Substitutions in a nanobody designed against Cmr5

The target was the CRISPR type III-B/RAMP module-associated protein Cmr5 from Desulfobacterales.

Target sequence: MLKNQKYSDAVFFSINGLANEDKMTAKRYKSLCKRSGGIFRTVGLVQFVTFIEAKGKKEKHYAWLSEHLRTEMDKVGALKSKGTEDYLANIRRLNLPEYMQASRNMLTLLQWHKRIGEILIEGTADDTEGE

Starting nanobody, numbered sequentially along the chain: EVQLVESGGGLVQTGDSLRLSCAASGSETPFVLVAWFRQAPGKQRELVARVFGEDNTGYADFAKVRFTISRDTAKQTVYLQMSSLRPEDTAVYYCAVVDDNGAYWGQGTQVTVSS

Predicted complex (target, then binder):
Amino acid sequence: MLKNQKYSDAVFFSINGLANEDKMTAKRYKSLCKRSGGIFRTVGLVQFVTFIEAKGKKEKHYAWLSEHLRTEMDKVGALKSKGTEDYLANIRRLNLPEYMQASRNMLTLLQWHKRIGEILIEGTADDTEGE
Amino acid sequence: EVQLVESGGGLVQTGDSLRLSCAASGSETPFVLVAWFRQAPGKQRELVARVFGEDNTGYADFAKVRFTISRDTAKQTVYLQMSSLRPEDTAVYYCAVVDDNGAYWGQGTQVTVSS
Repeated sequence: MLKNQKYSDAVFFSINGLANEDKMTAKRYKSLCKRSGGIFRTVGLVQFVTFIEAKGKKEKHYAWLSEHLRTEMDKVGALKSKGTEDYLANIRRLNLPEYMQASRNMLTLLQWHKRIGEILIEGTADDTEGE
Repeated sequence: EVQLVESGGGLVQTGDSLRLSCAASGSETPFVLVAWFRQAPGKQRELVARVFGEDNTGYADFAKVRFTISRDTAKQTVYLQMSSLRPEDTAVYYCAVVDDNGAYWGQGTQVTVSS
């Protein structure tokens, strides 16, 4: 299996699923993807997921990222949900080695979101487009 | 350190065909995503076509019928075959790639389609 293929496949599926969605919201999602790794490194796994889910209640691009990351973490085998348990509860139950591994997995997914989002999502998140 | 060199642009007539090439070097990992973009004067850069992995292709609506993206993984080269060119296709065409370390852009090649 190619290195990182599992992660890049999961992220591509999520971002490709936005092709027919609102372009303005997609531009905001692209900007969020660009910033999310930095936020994650600052606050860590529990605080990051809490933040993204809370913002997602009011802002659609955050809701997209929250659902994408939850699905992607399951697809790559990094964190499974059990029946009636919610996602944050599963994170809070991890022991230290499991928590550290889930954190690395999440950061890997966020890096792929930044890379693939840069290419596949239309528009500029910041300044003048390429030269 | 990834370097992309586009070629094959130029001045052509309405109805002509062109083949753009993008030769890549310097990557230590395979490209998981390759793409062509274009930017006309005064307009935003827009996706033309992309390939995810080996053969998962996608096209902008304006390109679906007239353009074909392809890649040669062994040569690390990406192609854009353009047919039935029109004046509105006039733009700088850029290739872009993603590997395990980042996303990278070429410097662009000018395509000009006259009436």

All structures and binding effects described here came from computational prediction, and none was measured.

The first variant carried N56S in the nanobody's CDR2, and its predicted effect was negative. The original asparagine lay against target F12, whereas with serine the complex could not be modelled with confidence. Serine is shorter and lacks the flat amide that can rest against an aromatic ring, so it may have covered F12 less well. The starting design was retained.

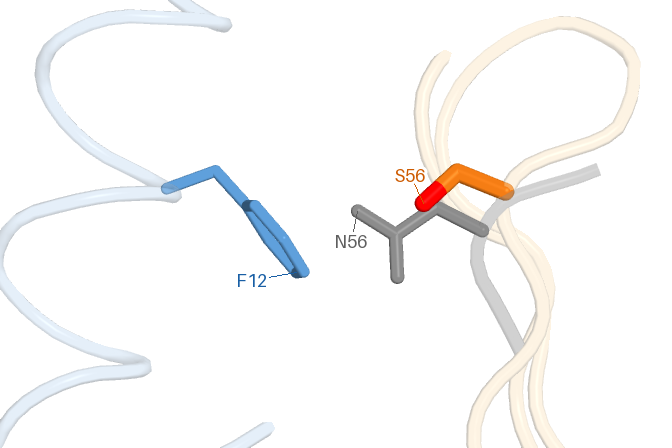
N56S beside target F12, with the old side chain in gray, the new one in orange and target residues in blue, as in all the close-ups. These views use one predicted model apiece and draw its polar contacts as dashes; a bond that most other predictions lack is treated as absent in the text.

F52L, also in CDR2, was strongly disfavored by the calculation. The phenylalanine had rested against S8, D9 and F12, a helical stretch of the target, and the leucine variant gave no reliable binding pose. Leucine is hydrophobic too, but it has neither the reach nor the flat face of a ring, which suggested that greasiness alone was insufficient here.

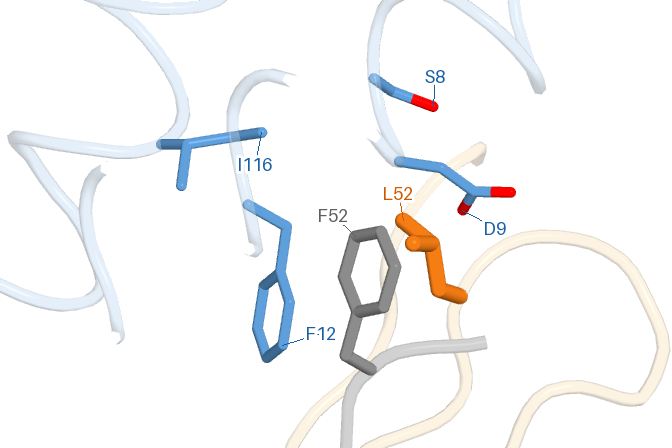
F52L with target S8, D9, F12 and I116.

With F52I at the same position, the nanobody was expected to be a much weaker binder than the starting design. The ring's contacts with target S8, D9 and F12 again gave way to an uncertain model. Isoleucine branches closer to the backbone than leucine, yet the two fared alike, pointing to the missing aromatic ring as the likely shared problem. F52 stayed.

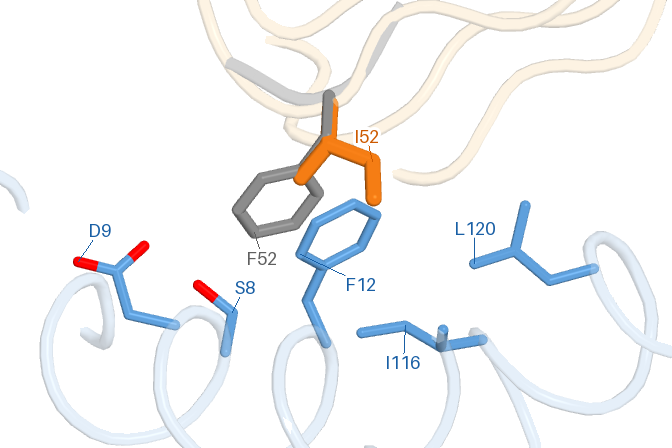
F52I, laid onto the earlier design's pose, with target S8, D9, F12, I116 and L120.

A103S in CDR3 had an essentially neutral predicted effect. Alanine touched target I119, and so did serine. The position evidently tolerated a small polar group, but a hydroxyl has little to offer an isoleucine side chain, and it found no new partner. The substitution was not carried forward.

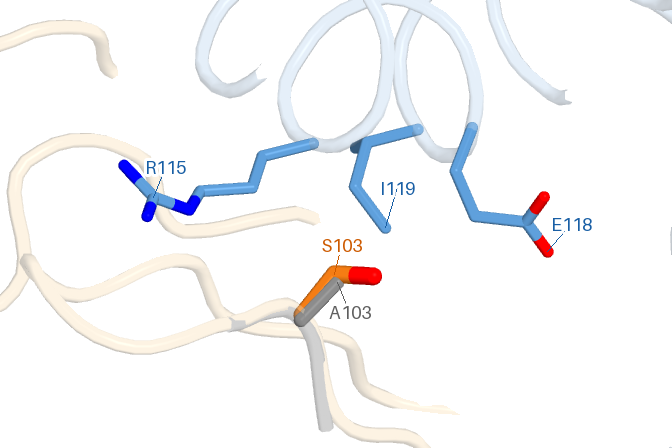
A103S with target R115, E118 and I119.

Putting arginine there, A103R, had a large negative predicted effect. In place of alanine's contact with target I119, there was no dependable pose at all. Arginine might in principle pair with target E118, but it would also bring a positive charge toward target K114 and R115 and need far more room than alanine or serine. Charge, length or both could have been responsible, and the starting design remained the best so far.

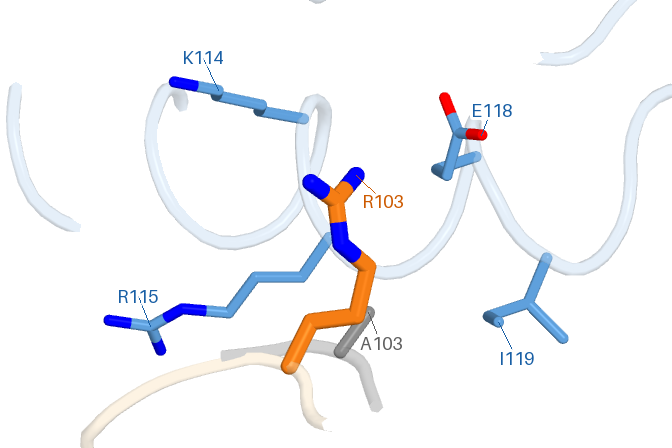
A103R with target K114, R115, E118 and I119.

The calculation heavily disfavored L33Y in CDR1. Leucine had nestled against target I119 and L120, a natural match among aliphatic side chains, while the tyrosine variant could not be placed convincingly on the target. A longer, rigid ring with a polar tip was probably hard to accommodate on this hydrophobic patch, so L33 was kept.

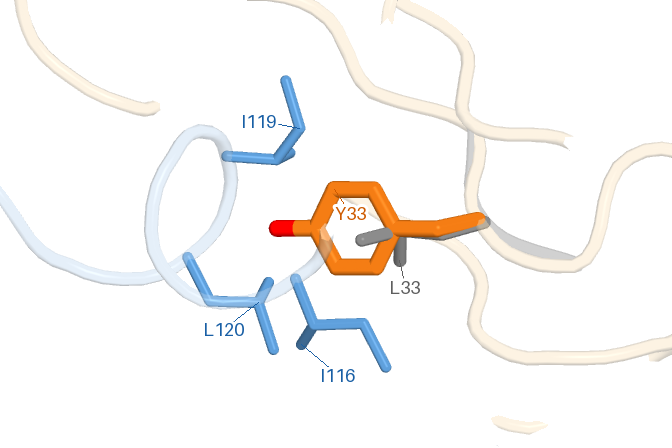
L33Y, laid onto the earlier design's pose, with target I116, I119 and L120.

Next door in CDR1, V32I was expected to give a weaker binder and was set aside. Valine sat against target W112, and isoleucine left the binding arrangement uncertain. The two differ by only a methylene group, so a tight fit against the tryptophan was a possible explanation, although the contacts did not establish it.

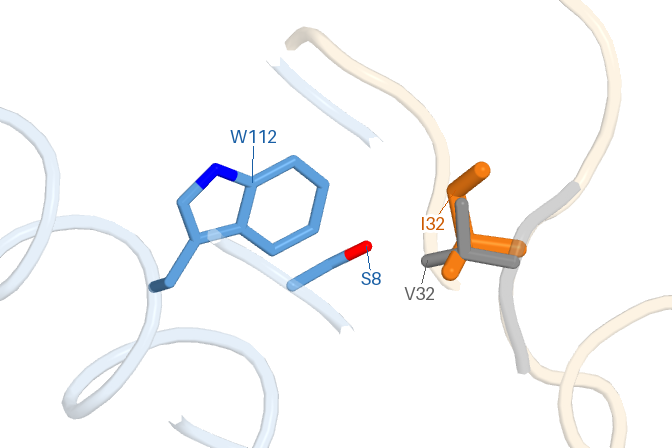
V32I with target S8 and W112.

For G102L in CDR3, the predicted effect was negative. Glycine only grazed target R115, and the leucine variant produced no trustworthy complex. So slight a contact did not explain the loss. Glycine can adopt backbone angles that are costly for other residues, and it may have mattered mainly for the shape of the loop. It was left in place.

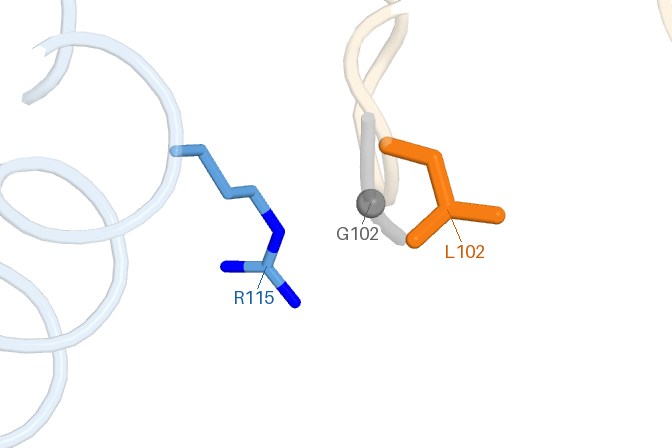
G102L with target R115.

D100W, in the same loop, was favored by the calculation. Aspartate had touched and hydrogen-bonded to target N4, and a backbone hydrogen bond linked this position to target R115. Tryptophan gave up the hydrogen bond to N4 but still lay against that residue, preserved the backbone bond to R115, and reached target L2 and W112 as well. The broad indole presumably buried enough nonpolar surface to outweigh the lost polar interaction. This variant became the best design so far.

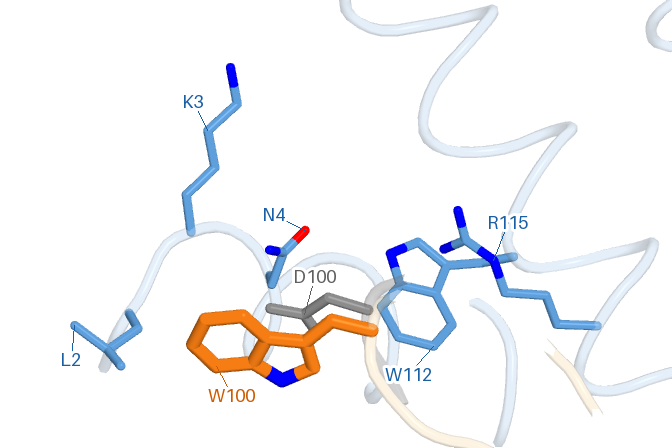
D100W with target L2, K3, N4, W112 and R115.

Adding N101Q to the W100 design left predicted binding about where it was. Both asparagine and glutamine made only glancing contact with target R115. Lengthening the amide side chain of this CDR3 residue created no new interaction, consistent with a position at the margin of the interface, and N101 was retained.

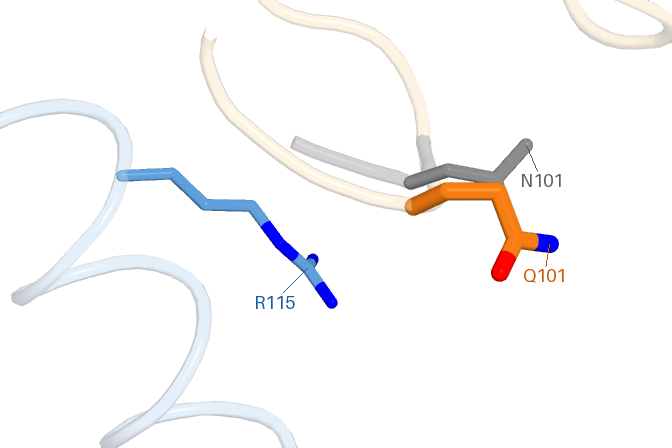
N101Q with target R115.

V98L, again in CDR3, was expected to make a far weaker binder than the best design so far. Valine had fitted against target R115 and I119, but with leucine no pose could be assigned confidently. Leucine extends farther and lacks valine's branch next to the backbone, so it may have crowded the target helix or disturbed the base of the loop. Valine stayed.

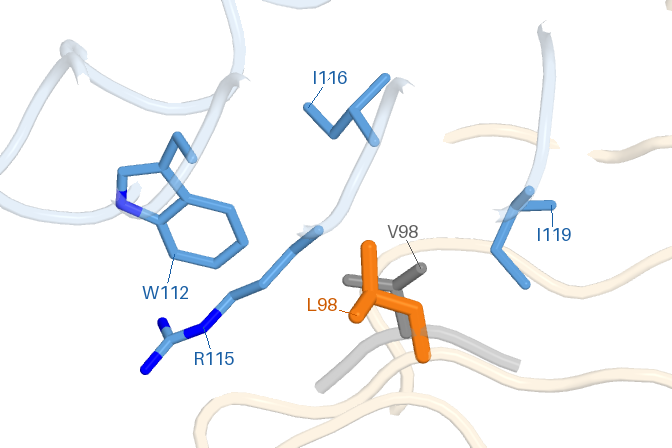
V98L with target W112, R115, I116 and I119.

A103V had a large positive predicted effect. In the W100 design, this CDR3 alanine touched target E118 and I119. Valine held on to both and added R115. Its two methyl groups probably filled space beside I119 and the hydrocarbon portions of the two charged side chains. Together with the serine and arginine results, which came before W100 was introduced, this suggested room for modest nonpolar bulk: serine added too little to matter, and arginine was too long or too charged. The design with W100 and V103 became the best so far.

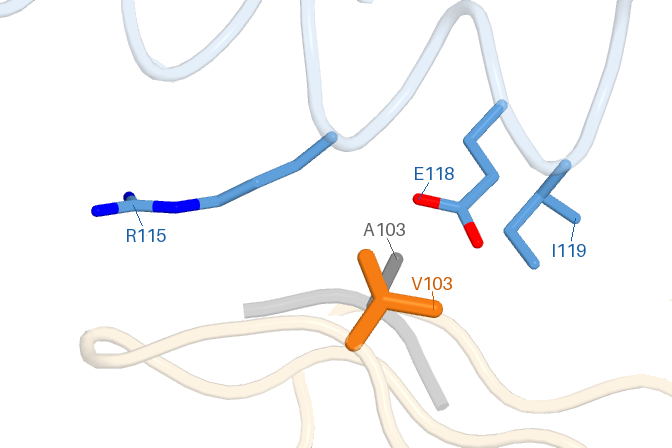
A103V with target R115, E118 and I119.

On that background, R50L in CDR2 was disfavored by the calculation. Arginine had lain along target F12 and L120 and hydrogen-bonded to target N16, whereas leucine retained only the L120 contact. The loss spread to other nanobody residues, with L33 no longer touching L120 and N56 no longer touching F12. Arginine's long stem and polar head thus seemed to span the nonpolar and polar parts of this surface while helping to seat its neighbors. R50 was kept.

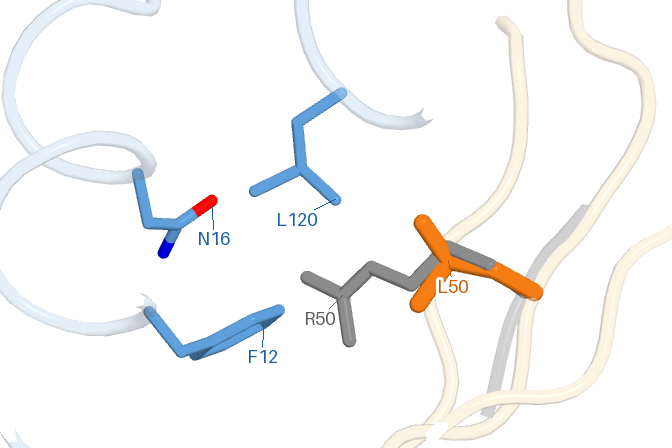
R50L with target F12, N16 and L120.

With F52Y, the nanobody was expected to be a stronger binder. Phenylalanine had offered only nonpolar contact to target S8, D9 and F12. Tyrosine remained against D9 and F12 and formed hydrogen bonds to S8 and D9, including to their backbone. Unlike leucine and isoleucine, it preserved the ring, and its hydroxyl apparently made use of the polar groups beside it. Y52 joined W100 and V103 in the best design so far.

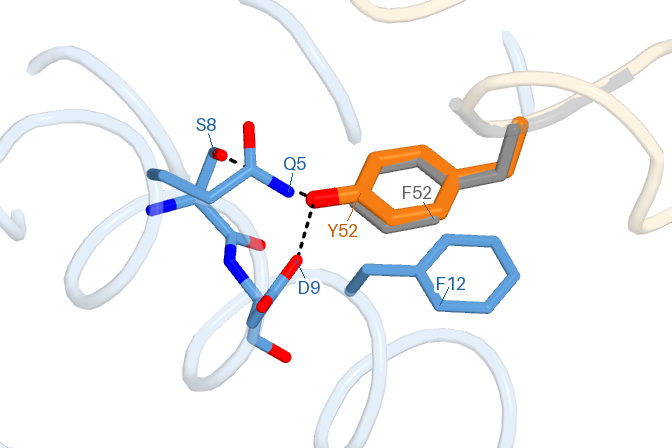
F52Y with target Q5, S8, D9 and F12.

The predicted effect of N56P on that design was negative, and it was not adopted. Asparagine still leaned on target F12, while proline made no consistent contact with the target. Proline also restricts the backbone, which could have altered CDR2, but the simplest reading of both this result and the serine one was that neither replaced asparagine's contact with the ring.

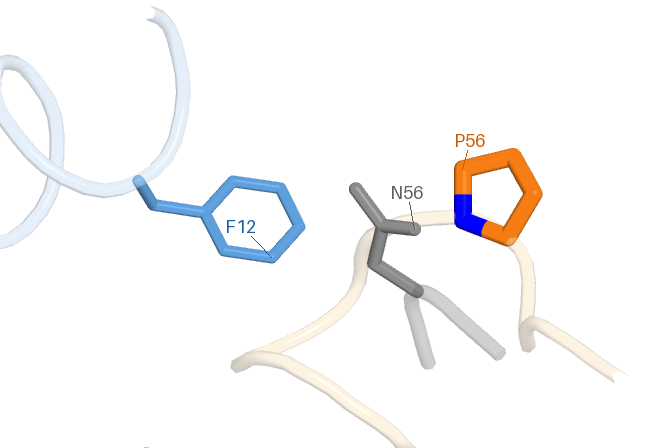
N56P with target F12.

The best design overall therefore combined F52Y, D100W and A103V. It was predicted to be a much stronger binder than the starting nanobody, and its interface was modelled with confidence.

Final sequence: EVQLVESGGGLVQTGDSLRLSCAASGSETPFVLVAWFRQAPGKQRELVARVYGEDNTGYADFAKVRFTISRDTAKQTVYLQMSSLRPEDTAVYYCAVVDWNGVYWGQGTQVTVSS

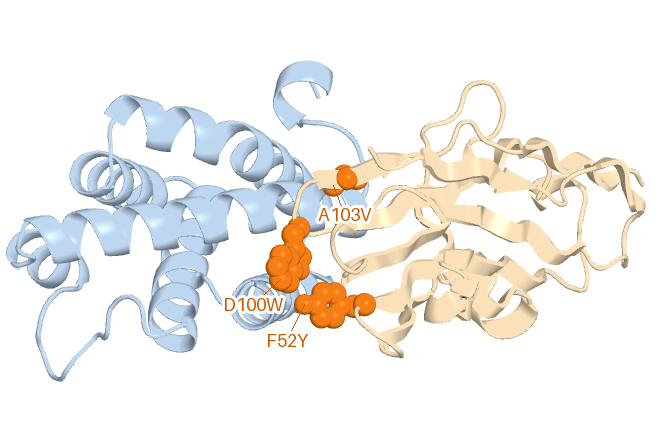
The final complex, with the target in pale blue, the nanobody in pale orange and the side chains that differ from the start as orange spheres.

Taken together, the predictions favored a binder that covered a mostly helical face of Cmr5 with closely fitted side chains. Around target S8, D9, F12 and N16, they favored an aromatic residue at nanobody position 52, preferably tyrosine for its hydrogen bonds, along with R50 reaching N16 and N56 resting on F12. Near target N4 and W112, they favored a large aromatic at position 100, with its backbone bond to R115 intact. The target surface formed by W112, R115, E118, I119 and L120 suited compact hydrophobic residues: V32, L33, V98 and especially V103. Framework F37 and W105 also contacted I119 in the final model, and W105 hydrogen-bonded to E118, though neither was varied.

The predictions argued against enlarging V32, L33 or V98, swapping the ring at 52 for an aliphatic chain, placing arginine at 103, and replacing R50, N56 or G102 with the residues tried. Extra bulk was favored only where it came with new contacts or hydrogen bonds, at positions 52, 100 and 103.